# Side-chain swaps in a minibinder against an MmcQ/YjbR family protein

The target is an MmcQ/YjbR family DNA-binding protein.

Target sequence: MDAERIRDFLRKLPHVQETVQWGNNLVFWVGDKVVGGKMFTVVNLDEDGQAVISFSAGPERYHELLENEGVIPAPYLARIHWVALERWHALSANELLDLLKDARDLTYRKLPKRTKDLLALSPAALQEAVQERRKLLAARANEQAAAKAAAKYAQEAAGKTEAGRKAQAAKKAVKKASRRR

Starting binder sequence: MRFEDFSEFEEEADETKEKTNGDVLDLGEGFRILEEFKEGKVSPEEFREKIEEAKKIVEQNPKEMREQGEDDDDNYLIFAFFLIAKMEEALARR

Predicted structure:
Amino acid sequence: MDAERIRDFLRKLPHVQETVQWGNNLVFWVGDKVVGGKMFTVVNLDEDGQAVISFSAGPERYHELLENEGVIPAPYLARIHWVALERWHALSANELLDLLKDARDLTYRKLPKRTKDLLALSPAALQEAVQERRKLLAARANEQAAAKAAAKYAQEAAGKTEAGRKAQAAKKAVKKASRRR
Amino acid sequence: MRFEDFSEFEEEADETKEKTNGDVLDLGEGFRILEEFKEGKVSPEEFREKIEEAKKIVEQNPKEMREQGEDDDDNYLIFAFFLIAKMEEALARR
């Protein structure tokens, strides 16, 4: 068992998407993130990593899986019933692939109704919805960046206006008579 | 996929912040600090402080989401936990 075999298997499952995250980690999702897709498996490609793969085991199989040597609670993710394998052979290849399919299925069932409806579209319509969502997020990011820039400018202008009010008070004091602030 | 590719997670982190009305962990900065620590550019003491800050922020977000009745399925939180686990693993190697 290795990462390439995992990729080949998971790519064939419905709505599975793959990304590379955190340097050298393969992350598998049900659906595109921008339409509410959720991750269900992380393959660690780091040479210094302690876990080779982490995945959603679900509440019903979680404790049984932990009875296997080399299967541990995923660090900090025990509450949501993720497990990690310390070694590829901690489970048989067939059992691991079945569990990854179950992780995909569990995660699909947890998706919001809106996301499931989007995933049920034709591939072309889904891609169009993904692109429209990306455009919306980009526009929101641009608006937030513009709002942050305007707020920063207003703070700088307010600082200058406060300093300018103090400077105007000083100028008035020099020109005509002293004034309090 | 590098630290630059975390822009999508920064967007998700912003959405989580709106829902929780709380602080949100900057995942891109966190992974950058992890890399700097691995390169010896960050002291173990400073790195430990960053880990504790990250834990504090992440522990608050799930509680706020539950109190608001939000679902606990959150990609941001899973990413944040992976970051913290990797940071602790790196610290333990030093």

All structures and binding effects described here are computed predictions, and none is a laboratory measurement.

1. The starting binder is the first template, meaning the best design so far. What does the swap D73->V do to it? It is predicted to be harmless but no help, so the template stays. Binder D73, in the loop before helix 4, hydrogen-bonds through its backbone to target K38. Valine gives up that bond for a nonpolar contact with target I80, while the pose shifts and binder D72 gains a salt bridge to target K38. The gains and the loss may cancel.

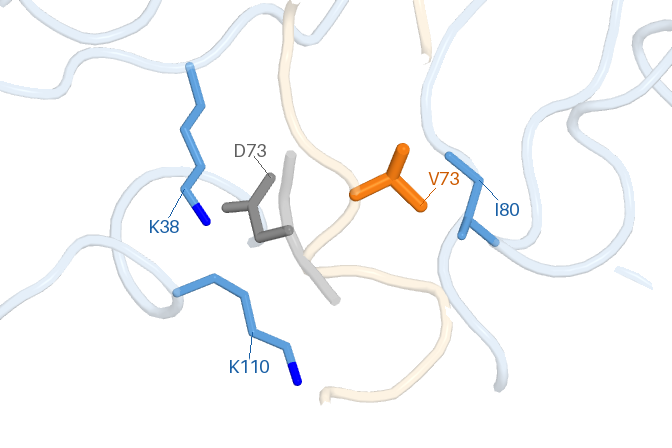
D73->V is shown with target K38, I80 and K110, with the old side chain gray, the new one orange and target residues blue. Here and below, any dashes link polar atoms that lie close in one sampled model; only those that persist from model to model count as bonds in the text.

2. How does the binder fare with M1->W/E8->W/F9->D/E88->R? The set is predicted to be harmful and is dropped. Near the binder's N-terminus, M1 lies against target V20, E8 meets target K33 and F9 grazes target W29, yet none of their replacements holds a contact. On helix 4, binder E88 hydrogen-bonds to target Y76, which arginine only brushes. In the shifted pose, binder F82 also leaves target S54 and L77. No single swap can be blamed.

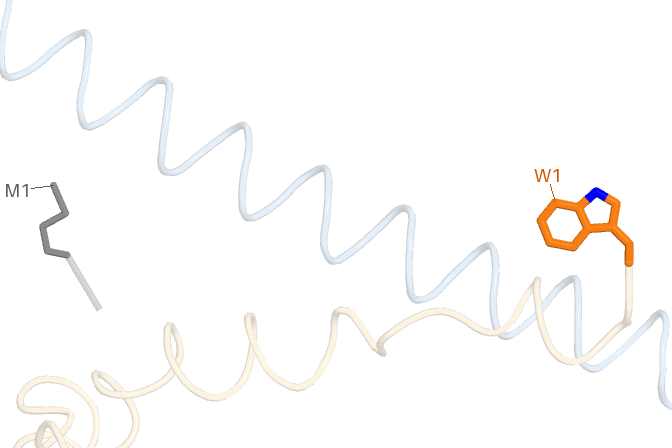
M1->W is shown with the old binder laid onto the new pose and no target residue near enough to draw.

3. What about D73->M in the binder's loop? This swap is predicted to be helpful, and the design becomes the template. Methionine keeps the backbone hydrogen bond to target K38 and adds contacts with target L77 and I80. The pose shifts, and binder D72 pairs with target K38. Valine brings that salt bridge too, so the likelier advantage is a long, flexible side chain that reaches the hydrophobic patch while the backbone bond survives.

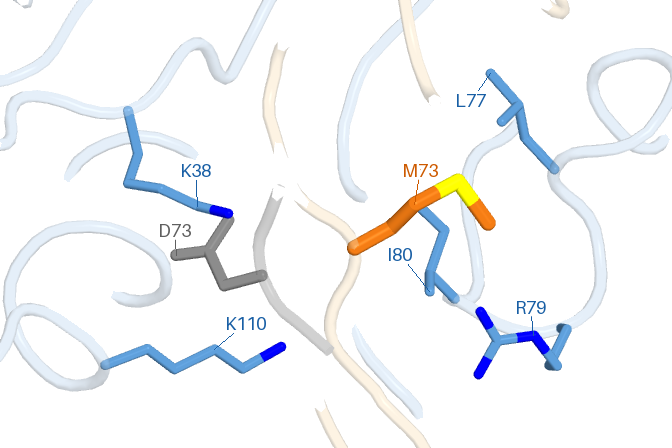
D73->M is shown among target K38, L77, R79, I80 and K110.

4. Does shortening an acid on binder helix 4, E88->D, matter? It is predicted to be harmless, with no gain to carry forward. Glutamate both rests against target Y76 and hydrogen-bonds to it, whereas aspartate keeps only the bond. Elsewhere, binder F6 gains a contact with target W22 as binder L27 loses one. The hydrogen bond may be enough at position 88, or other changes may compensate.

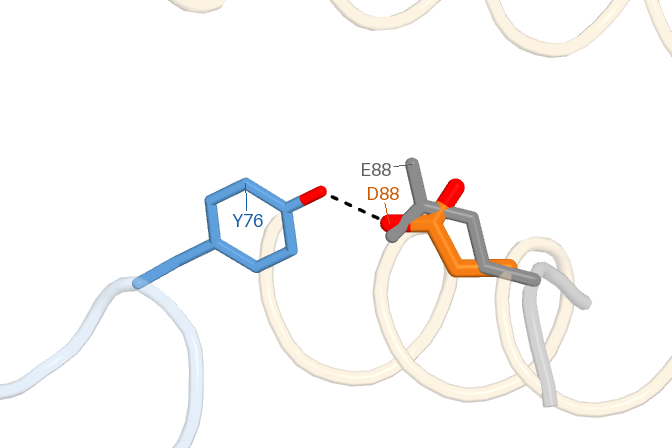
E88->D is shown beside target Y76.

5. What follows from F82->S in the middle of binder helix 4? The swap is predicted to be harmful, and phenylalanine stays. Its ring sits among target V42, S54, L77 and W82, while serine loses all of these and touches target W22 instead. A small polar side chain probably leaves this largely hydrophobic surface poorly filled.

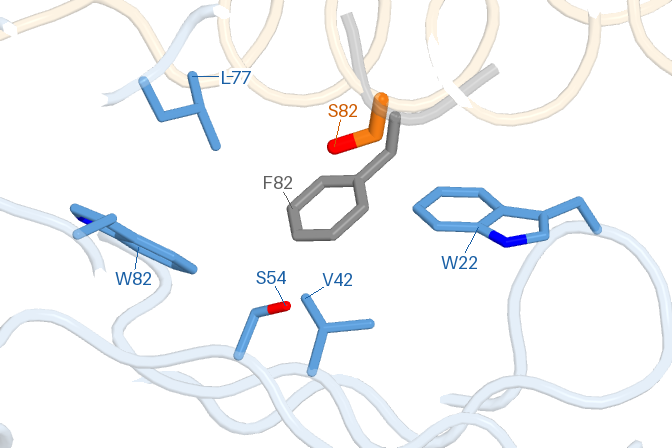
F82->S is shown with target W22, V42, S54, L77 and W82.

6. Is the design sensitive to N21->S in a binder loop? The predicted effect is neutral, leaving the template as it is. Neither asparagine nor serine makes a lasting contact with the target, so exchanging these small polar residues presumably gives the interface little to respond to.

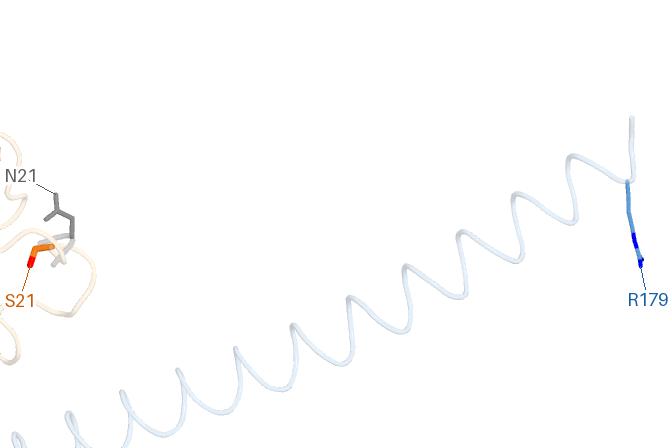
N21->S is shown with target R179.

7. What does E10->F do on binder helix 1? It is predicted to make no real difference and is not kept. Glutamate only skims target L137 and R140, and phenylalanine finds no stable partner. Neighbouring binder E11 picks up target L137, while binder E89 loses its hydrogen bond to the backbone of target Q50. Extra hydrophobic bulk seems of little use without a surface to settle against.

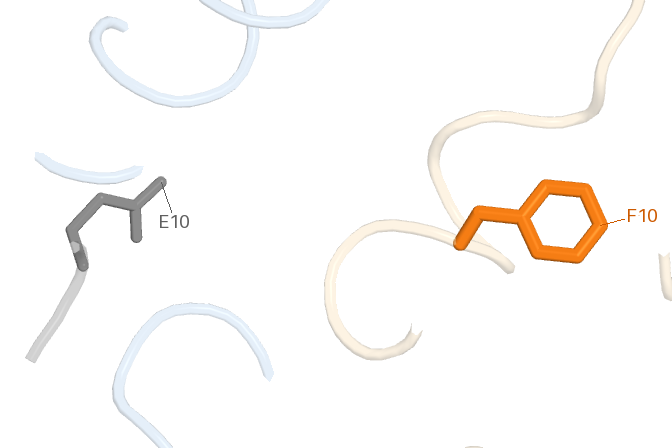
E10->F is shown with the old binder overlaid on the new pose and no target residue within drawing range.

8. How does the template respond to I84->M on helix 4? This swap is predicted to be very harmful and is rejected. Both side chains touch target Y76, so the local contact alone does not explain the drop. The pose moves, however: binder D72 and M73 lose their bonds to target K38, and M73 leaves target L77. Branched isoleucine may seat the helix in a way that flexible methionine cannot, with consequences as far away as the loop.

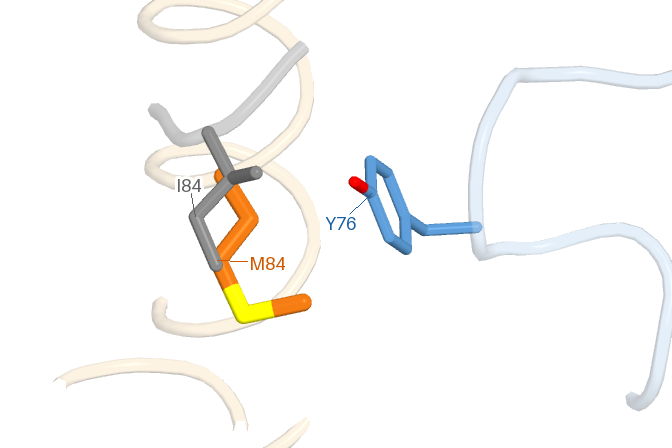
I84->M is shown against target Y76.

9. What happens with P62->D on binder helix 3? The change is predicted to be helpful and joins M73 in a new template. Proline has no steady partner, whereas aspartate forms a salt bridge with target R79. Charge pairing is the likely reason, although removing proline may also alter the helix. As the pose adjusts, binder F9, F31 and K55 meet target W29, G23 and Y76 respectively, while binder N75 loses its packing against target M39.

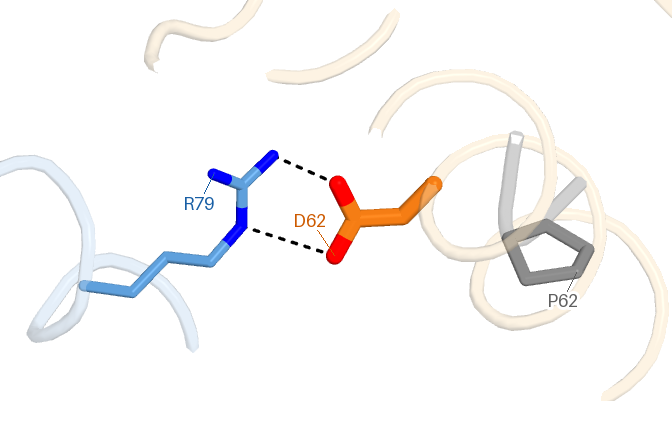
P62->D is shown with target R79, with the old binder laid onto the new pose.

10. What is the effect of F79->M on binder helix 4? It is predicted to be harmless, though no better, and the template is unchanged. Phenylalanine spans target Q21, W22, V27, W29 and M39. Methionine lets go of V27 and W29 but holds the rest, which suggests that a sizeable nonpolar side chain can serve here without a ring.

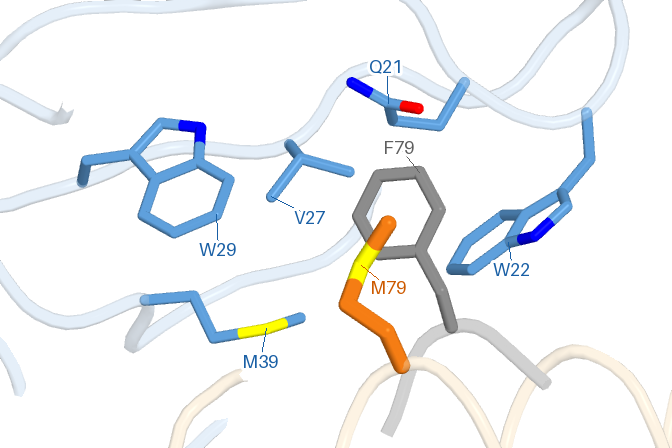
F79->M is shown with target Q21, W22, V27, W29 and M39.

11. And E89->W, near the end of the same helix? The prediction is about level with the template, which stays. Glutamate hydrogen-bonds to the backbone of target Q50. Tryptophan bonds to the backbone of target D48 instead and lies along target G49 and Q50. The pose shifts and binder F82 loses target W22 and M39, perhaps offsetting the broader contact with this loop.

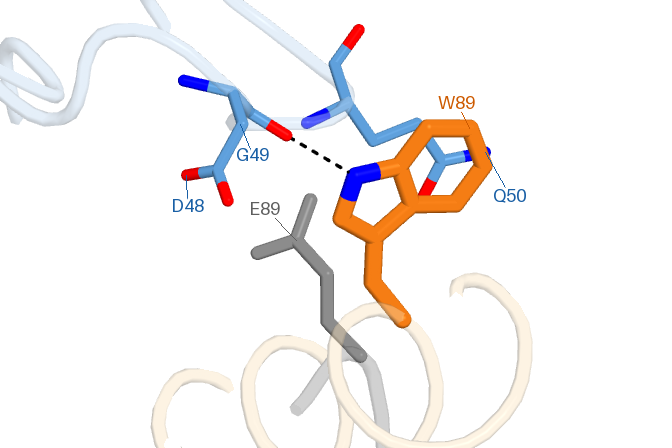
E89->W is shown alongside target D48, G49 and Q50.

12. Where does E11->F/D14->A/F31->N/M73->F leave the binder? Together the swaps are predicted to be harmless without helping, and none is kept. On helix 1, position 11 trades a salt bridge with target R133 for nonpolar contacts with target V34 and L137, and position 14 loses a hydrogen bond to target Q144. On helix 2, F31 covers target W22 and G23, but asparagine hardly reaches W22. Binder F73 preserves methionine's backbone bond to target K38 and its contacts with target L77, R79 and I80. Opposing effects could be hidden in the total.

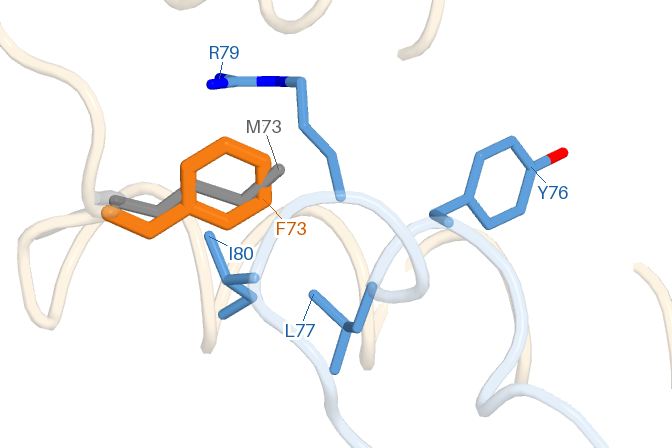
M73->F is shown with target Y76, L77, R79 and I80.

13. What comes of R2->N/D74->N/F79->M/E89->W? The combination is predicted to be helpful, and all four swaps enter the template. Binder position 2 loses its contact with target V20, and position 74 remains at the fringe of target K38. Binder M79 keeps target W22 and M39, while W89 again bonds to the backbone of target D48 and covers G49 and Q50. Binder F9 and L27 gain target W22 as binder F82 loses it, and binder K38 pairs with target D46. F79->M and E89->W are each neutral alone, so the benefit may come from the asparagines or from swaps acting together.

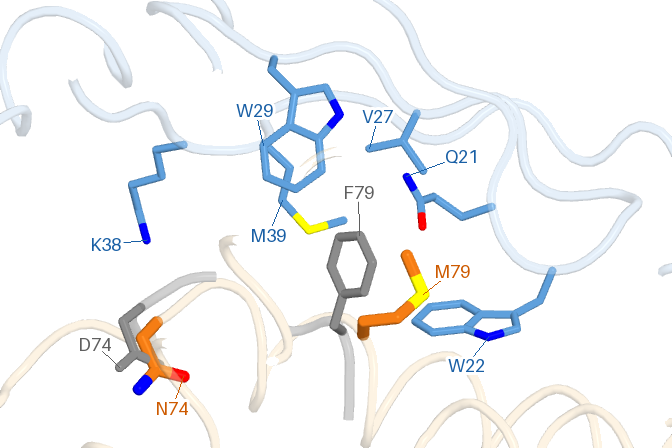
F79->M and D74->N are shown with target Q21, W22, V27, W29, K38 and M39.

14. Does F6->E in the binder's N-terminal loop change anything? No appreciable effect is predicted, and F6 remains. Phenylalanine leans on target K33, whereas glutamate only grazes target W22. Binder E8 gains a salt bridge to target K33 and a contact with target Q21, which may make up for the missing ring.

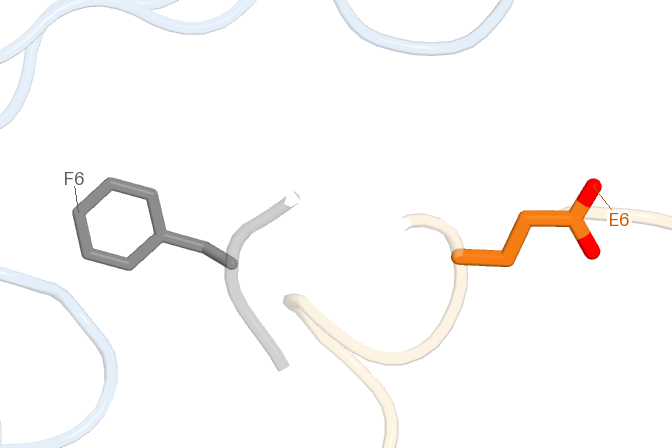
F6->E is shown with the old binder superimposed on the new pose and no target residue close enough to appear.

15. How does E4->D fare in that same loop? It is predicted to be harmless but brings no advantage, so E4 stays. Glutamate forms a salt bridge with target K33, while the shorter aspartate loses it and just brushes target V20. This salt bridge appears to contribute little.

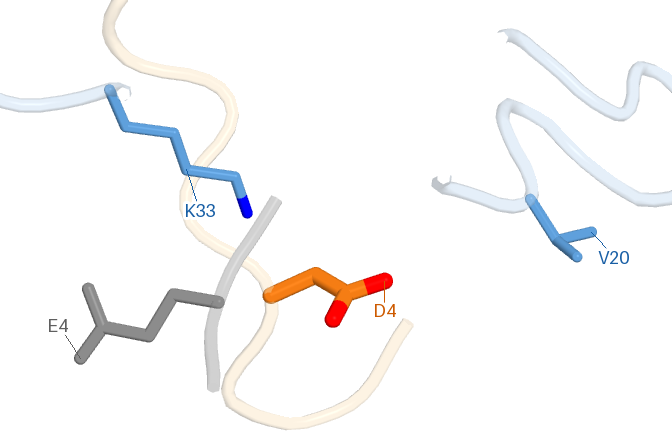
E4->D is shown with target V20 and K33.

The best overall is design 13, which carries R2->N/P62->D/D73->M/D74->N/F79->M/E89->W. It is predicted to be far better than the starting binder, and its interface is modelled with confidence.

Final binder sequence: MNFEDFSEFEEEADETKEKTNGDVLDLGEGFRILEEFKEGKVSPEEFREKIEEAKKIVEQNDKEMREQGEDDMNNYLIMAFFLIAKMEWALARR

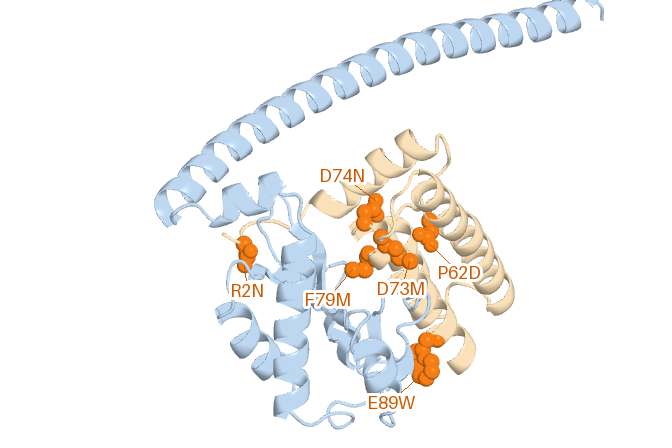
The final complex is shown with the target pale blue, the binder pale orange and the side chains that differ from the start as orange spheres.

The predictions favor a hydrophobic face on binder helix 4. Binder I78, F81, I84 and A85 cover the target surface formed by M39, P75, Y76, L77, I80 and W82, alongside phenylalanine at 82 and either phenylalanine or methionine at 79. Polar contacts border this face: binder N75 bonds to the backbone of target G37 and M39, binder K86 to target N25, N44 and D46, and an acid at 88 to target Y76. Position 89 accepts glutamate or tryptophan.

Outside that helix, the predictions favor an acid at binder position 62 facing target R79, and a large nonpolar residue at 73 that reaches target L77 and I80 while keeping its backbone bond to target K38. The single swaps at binder positions 4, 6, 10 and 21 matter little. The changes predicted to be worth avoiding are a small polar residue at 82, the set M1->W/E8->W/F9->D/E88->R and, most of all, methionine in place of I84.